Side-chain replacements in a minibinder against a Streptomyces ANTAR protein

The target is an ANTAR domain-containing protein from Streptomyces.

Target sequence: MGADPAERTANPDVTGELRGAPPHAHRLEAETQAQMRAEITQLRQALSSRTVIGQAQGMLMALAACSADEAWDVLVEVSQRTNIKLREVAAALVAAAGGNELPASVRVPLRQSVRRVRNAG

Starting binder sequence: SIDPAALFGEVASLLINGQEEEARRIFIEAFRKNPKVLGELFKVFFPDDVGPDEDLSPERAFEILLKHPEVIRNIYNFAKRLASEAAQ

Co-folded model of the target and the binder:
């Protein structure tokens, strides 16, 4: 009085035409590949749609040794203190990474904000 | 003209691979050619090491960078991640 083996083969993996390997390994592998492709597509799209602010955050995270949230806070604080738009502050940082001088208007506010995040605990 | 991102990426890679003297040479040479651009970046990012009006020498700048191994590692990992993503 046991479970019918055929009943166990009617599991949730109803895409049976793809069952050349062990049942769970085949389905899991296909799901993992699809997830990776979607993530790569989303990452590429995000990079192309938010590059200057995201690039400035990455620069701050690396050089000021801070979190993504702290990097965001630096950009917002400098923007508020200088009345320069957030995207333009980010662009000035990214341009500096490419060899342009930081605008004098942002040098002191940036320095002060970086010091604060380095000291935050 | 200077490309600080490329400079820091190369310097970080050399330091991670134990090639400190080559990293030093490349960094000092680039800093001497572009002291204002690189000096202002150091004043912003290493505010506890560099005074706001300091005339930062290339040698002291490299010493400051060596004192921040976490920054060196972050630059290396960031550059490596971007290279990996671009290859996909």
């Amino acid at each position: 009085m046991g479970a019918d083996p055929a009943e166990r083969t009617a599991n949730p993996d109803v895409t049976g035409e793809l069952r050349g390997a062990p049942p769970h390994a085949h389905r899991l592998e296909a799901e993992t590949q699809a997830q990776m492709r979607a993530e790569i597509t989303q990452l590429r799209q995000a990079l192309s749609s938010r590059t200057v602010i995201g690039q400035a955050q990455g620069m701050l995270m690396a050089l000021a040794a801070c979190s993504a949230d702290e990097a965001w806070d630096v950009l917002v604080e400098v923007s508020q203190r200088t009345n320069i738009k957030l995207r333009e502050v980010a662009a000035a940082l990214v341009a500096a990474a490419g060899g342009n001088e930081l605008p004098a208007s942002v040098r002191v506010p940036l320095r002060q904000s970086v010091r604060r995040v380095r000291n935050a605990g | 003209s200077i490309d600080p991102a490329a400079l820091f990426g190369e310097v970080a890679s050399l330091l991670i691979n134990g090639q400190e003297e080559e990293a030093r040479r490349i960094f000092i040479e680039a800093f001497r050619k572009n002291p204002k651009v690189l000096g202002e970046l150091f004043k912003v990012f290493f505010p506890d090491d560099v005074g706001p009006d300091e005339d930062l020498s290339p040698e002291r700048a490299f010493e400051i960078l060596l004192k921040h191994p976490e920054v060196i590692r972050n630059i290396y990992n960031f550059a490596k991640r971007l290279a990996s993503e671009a290859a996909q």

All structures and binding outcomes here come from computed models of the complex, not from measurements.

1. What happens when the binder takes F8L in helix 1 together with L41I and K43A in helix 3?

Prediction: The candidate scores above the starting design and becomes the current lead. Leu8 grazes target Leu63, where Phe8 has no lasting contact, and Ile41 keeps only a light touch on target Ala96. Position 43 still hydrogen-bonds to target Arg111 through its backbone, which needs no lysine. Binder Glu40 gains a bond to the backbone of target Leu102, though it also nears the like-charged Glu101. No single replacement can take the credit.

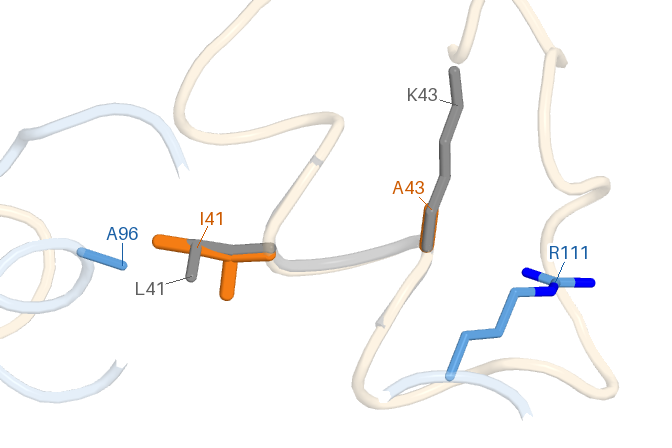
L41I and K43A near target Ala96 and Arg111, with old side chains gray, new ones orange and target residues blue. Only one of the repeated predictions is pictured each time, with dashes for its possible hydrogen bonds; the description keeps to bonds found in a majority of the models.

2. How does the binder fare with L8F and, in helix 3, F45L?

Prediction: The pair is computed to be strongly unfavorable, and no reliable bound arrangement emerges. In the current lead, Phe45 rests against target Met59, Leu60, Leu63 and Leu93. Leucine may fill this hydrophobic patch less well, although the reversal at position 8 could also contribute.

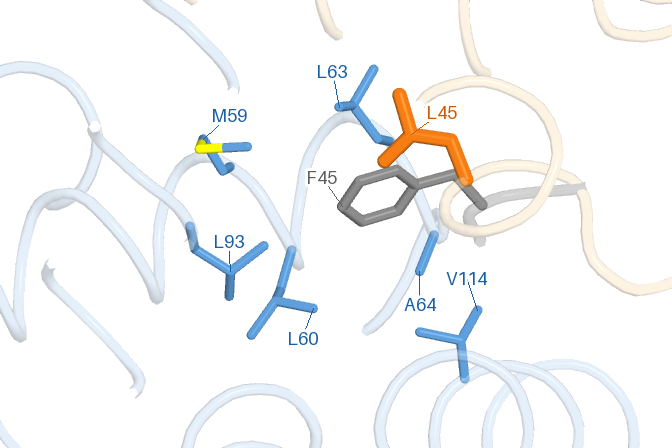
F45L overlaid on the earlier pose, with target Met59, Leu60, Leu63 and Leu93.

3. What does N74L, in helix 5, do to the complex?

Prediction: It is predicted to destabilize the complex greatly. Binder Asn74 hydrogen-bonds to the backbone of target Ala62. Leucine lies against target Ala62 and Ala65 but cannot make that bond, suggesting that the polar link is worth more than added nonpolar contact.

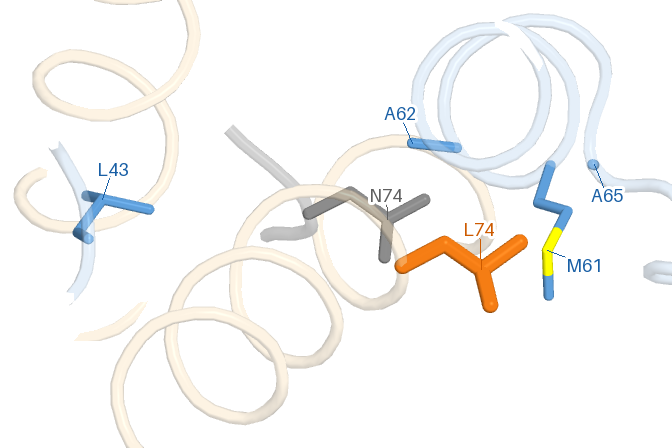
N74L beside target Met61, Ala62 and Ala65.

4. Near the end of helix 5, what is the effect of E85T?

Prediction: The candidate scores about level with the current lead and is not kept. Neither glutamate nor threonine holds a steady contact with the target here, which probably explains the indifference.

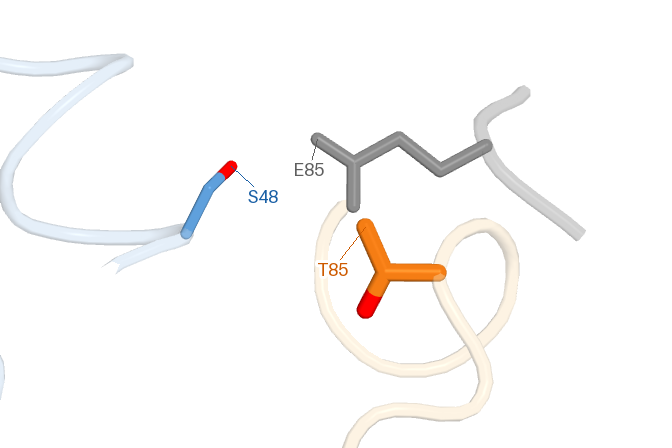
E85T shown with target Ser48.

5. How does P4L, at the start of helix 1, compare?

Prediction: The replacement is computed to be roughly neutral, and proline stays. Binder Pro4 sits against target Ala97, Gly98 and Gly99, whereas leucine keeps only Ala97. The backbone hydrogen bond with that alanine passes from binder Ala5 to Leu4, and binder Phe45 picks up target Ala64, so gains and losses may cancel.

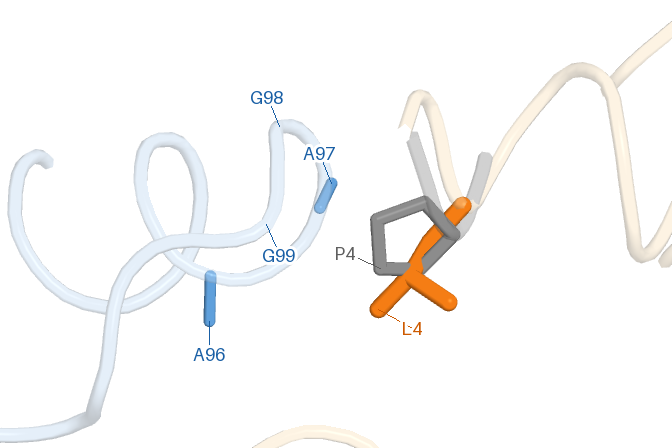
P4L alongside target Ala96, Ala97, Gly98 and Gly99.

6. What follows from F78R in helix 5?

Prediction: Arginine is predicted to stabilize the complex, and this candidate becomes the current lead. Phe78 has no persistent target contact in the preceding lead, while Arg78 lies against target Gly58 and Met59. Its long, flexible chain plausibly supplies packing while leaving the charged tip accessible to water or polar groups.

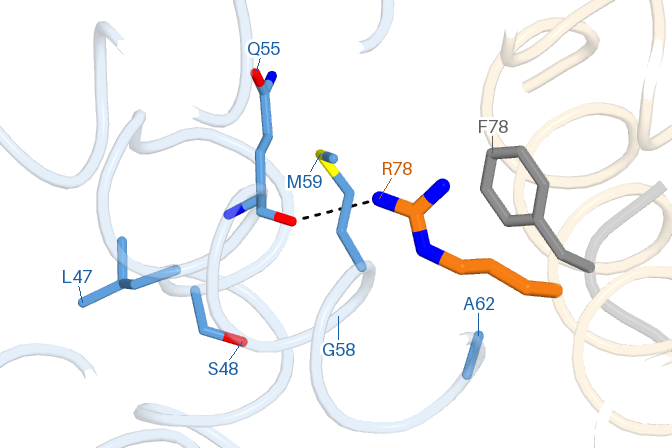
F78R with target Gln55, Gly58, Met59 and Ala62.

7. What results from combining E40I and F45L in helix 3 with the loop replacement H68Q?

Prediction: The combination scores far below the current lead, with no trustworthy placement on the target. Isoleucine cannot reproduce the salt bridge from binder Glu40 to target Arg107, or its hydrogen bond to the Leu102 backbone. The binder also loses the Phe45 ring, whereas His68 only brushes target Arg118. Positions 40 and 45 are thus the likelier causes, though neither is isolated.

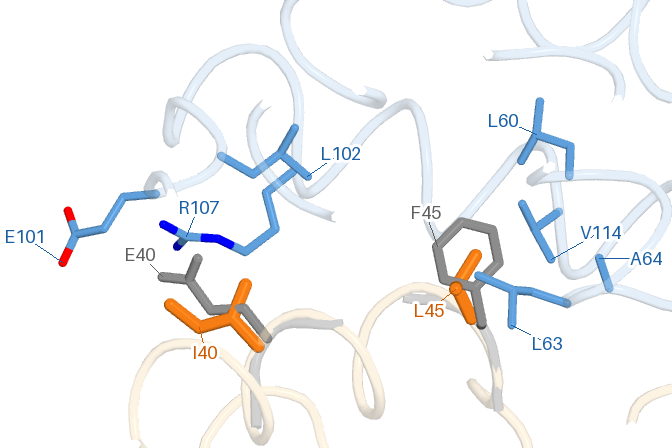
F45L and E40I with target Leu60, Leu63, Glu101, Leu102 and Arg107.

8. How does helix 3 respond to V37F and V44L?

Prediction: Together they are computed to be highly unfavorable. Phe37 reaches beyond target Gly99 to Ala96 and Ala97, and Leu44 beyond target Leu110 to Arg111. However, the binder shifts: its Pro4 leaves target Gly99, its Ala5 loses the bond to target Ala97, and its Lys36 stops packing against target Glu101. The added bulk seems to disturb the surrounding fit.

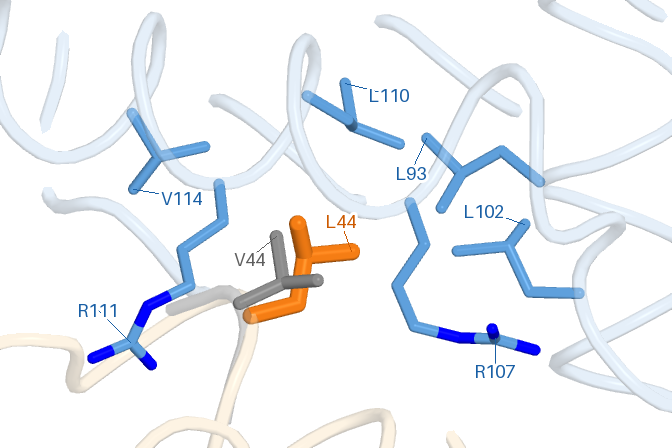
V44L among target Leu93, Leu102, Leu110 and Arg111.

9. What do K36E, V37R and F45M, all in helix 3, do together?

Prediction: They are predicted to destabilize the complex severely, leaving no dependable model of binding. In the current lead, Lys36 forms a salt bridge with target Glu101, which glutamate would be expected to repel. Arginine adds bulk and charge where binder Val37 meets target Gly99, and methionine replaces the Phe45 ring with a flexible chain. Any of these could contribute.

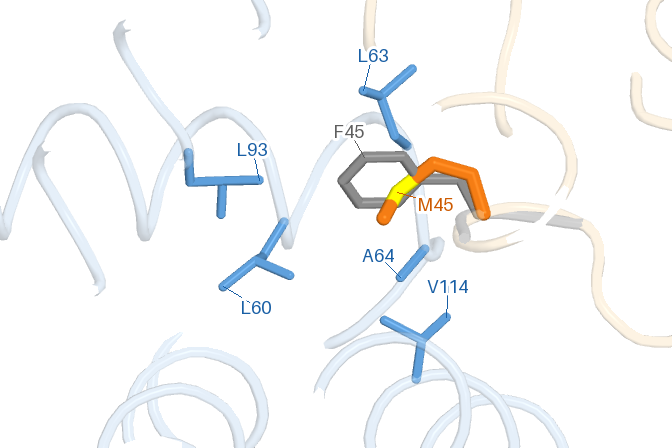
F45M overlaid on the earlier pose, with target Leu60, Leu63, Leu93 and Val114.

10. Where does R78Y place the binder relative to the current lead?

Prediction: It scores far below. Tyr78 retains contact with target Gly58 but not Met59, and binder Asn74 loses its hydrogen bond to target Ala62. The rigid ring may seat helix 5 less well than arginine does.

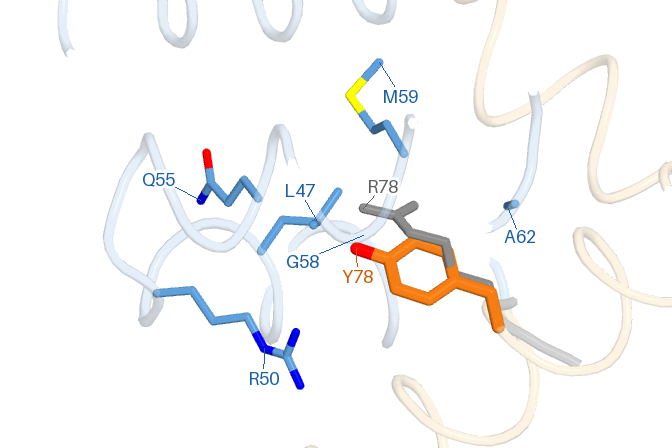
R78Y near target Gln55, Gly58, Met59 and Ala62.

11. What happens when L8F, A43K and R78F restore three starting residues?

Prediction: The set is computed to be very unfavorable. Phe8 loses the light touch on target Leu63, while Lys43 keeps the backbone bond to target Arg111. Phe78 meets target Gly58, Met59 and Ala62, so lack of packing there is not the explanation. A likelier one is the loss of hydrogen bonds from binder Glu40 and Asn74 to the target backbone.

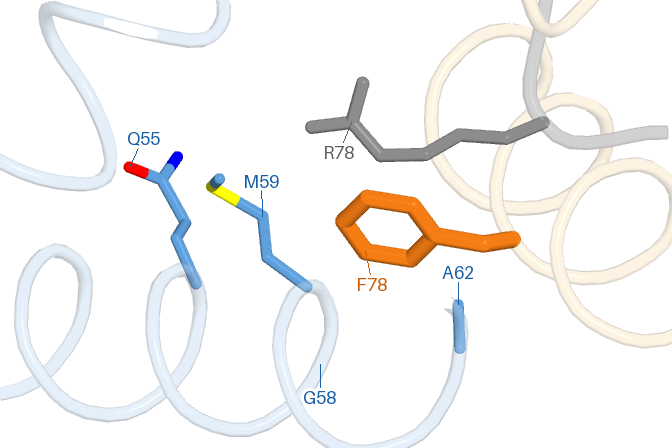
R78F with target Gln55, Gly58, Met59 and Ala62.

12. How do F45W, the loop replacement D48N, and E85Y fare as a group?

Prediction: The candidate scores far below the current lead. Trp45 keeps much of the hydrophobic patch but misses target Leu93. Asn48 trades a salt bridge with target Arg115 for a hydrogen bond to Asn119, and Tyr85 gives up a faint contact with target Ser49. Binder Glu40 also loses its bond to target Leu102. Altered ring fit and the missing charge pair are both plausible causes.

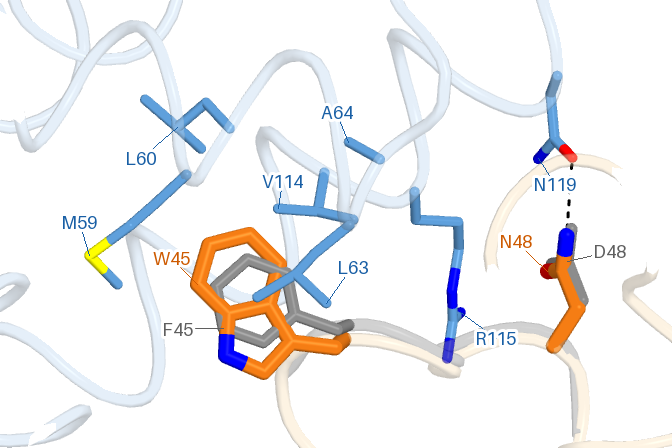
F45W and D48N with target Leu60, Leu63, Val114, Arg115 and Asn119.

13. What does reversing a helix 5 charge with R78E do?

Prediction: It is predicted to destabilize the complex, though less than tyrosine does. Glu78 only skims target Gly58, whereas arginine rests on both Gly58 and Met59. Shorter reach may matter, and the contacts show no charged partner that would explain the result.

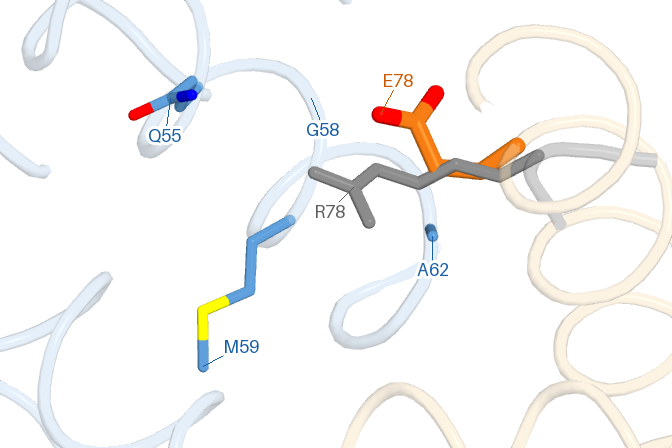
R78E beside target Gln55, Gly58, Met59 and Ala62.

14. What comes of the loop replacements P47A, G51L and H68R?

Prediction: They are computed to be strongly unfavorable. Ala47 still touches target Arg111 but lacks proline's packing against Val114 and Arg115 and its backbone bonds to both arginines. Leu51 makes no lasting contact, and Arg68 brings positive charge near target Arg118, whose salt bridge with binder Glu70 disappears. The hydrogen bond from binder Asn74 goes too. Loop shape and repulsion may both be involved.

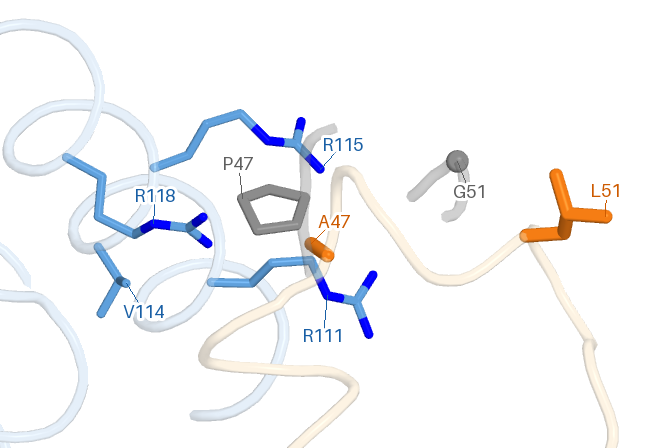
P47A and G51L with target Arg111, Val114, Arg115 and Arg118.

15. What is the effect of D3E, near the binder's amino terminus, with A30G in helix 2?

Prediction: The pair scores above the current lead and takes its place. Glu3 settles against target Gly98, which the shorter Asp3 only grazes, while position 30 has no steady target contact either way. Binder Val37 gains target Asn100 and Glu101, and binder Phe45 gains Ala64, although binder Pro47 loses Val114. A closer fit to the target loop may be responsible, but the two replacements are not tested separately.

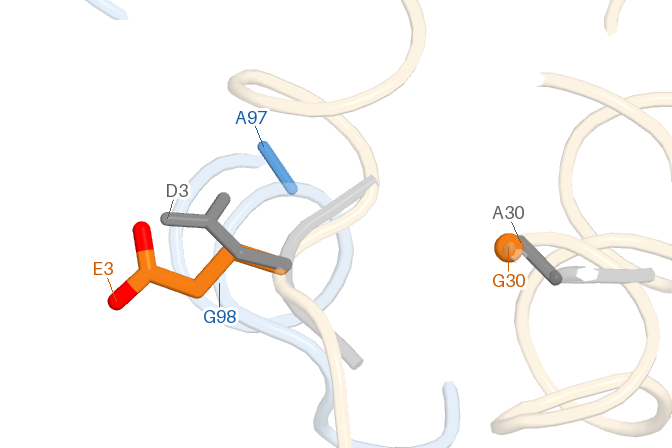
D3E and A30G shown with target Ala97 and Gly98.

16. How does the loop after helix 3 respond to F46Q and V50L?

Prediction: The pair is predicted to destabilize the complex greatly, and the binder's position becomes uncertain. In the current lead, Phe46 only brushes target Leu63 and Arg118, and Val50 bonds to target Arg111 through its backbone. These contacts do not readily explain so large a loss; the side chains may help shape the loop.

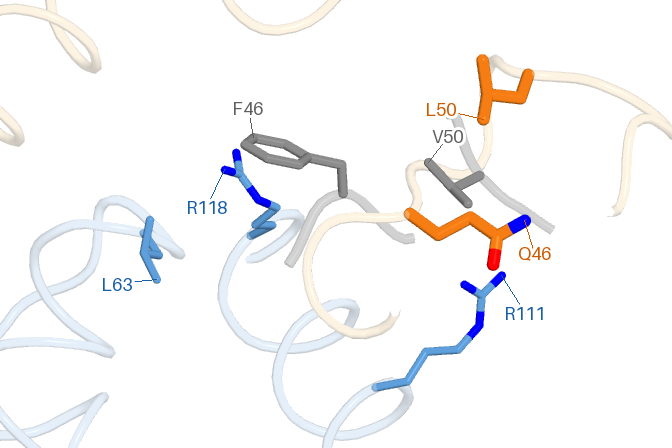
F46Q and V50L overlaid on the earlier pose, with target Leu63, Arg111 and Arg118.

The best design is candidate 15, which carries D3E, F8L, A30G, L41I, K43A and F78R. It scores far above the starting binder, and its interface is predicted with confidence.

Final binder sequence: SIEPAALLGEVASLLINGQEEEARRIFIEGFRKNPKVLGEIFAVFFPDDVGPDEDLSPERAFEILLKHPEVIRNIYNRAKRLASEAAQ

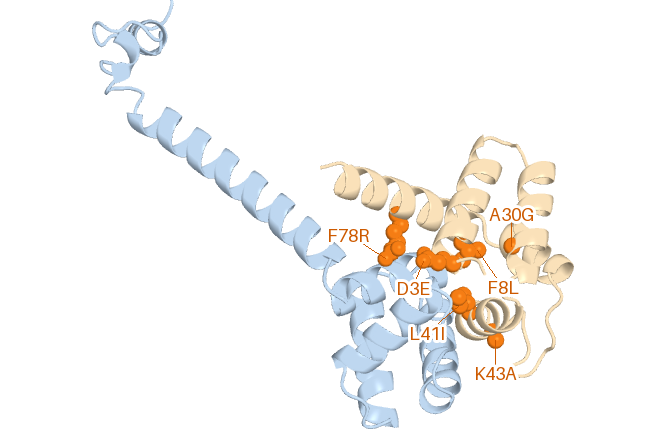
The whole final complex, with the target pale blue, the binder pale orange and side chains that differ from the start as orange spheres.

The predictions favor a hydrophobic center, with binder Phe45 against target Leu60, Leu63, Ala64, Leu93 and Val114, supported by binder Val44 on Leu110 and binder Val71 and Ile75 on Leu63. Around it they favor complementary charges: binder Lys36, Glu40, Asp48 and Glu70 pair with target Glu101, Arg107, Arg115 and Arg118, respectively. Binder Glu3, Pro4, Ala5 and a compact Val37 fit the target stretch from Ala96 to Glu101, while the binder loop around Pro47 offers backbone bonds to target Arg111 and Arg115.

The clearest evidence, from single replacements, favors polar side chains in helix 5, where Asn74 and Arg78 bond to the backbone of target Ala62 and Gln55 in the final model. The predictions argue against leucine at 74 and against phenylalanine, tyrosine or glutamate at 78. Less certainly, because those replacements come in groups, they also argue against exchanging Phe45, enlarging Val37 and Val44, removing salt bridges or reworking the loop after helix 3.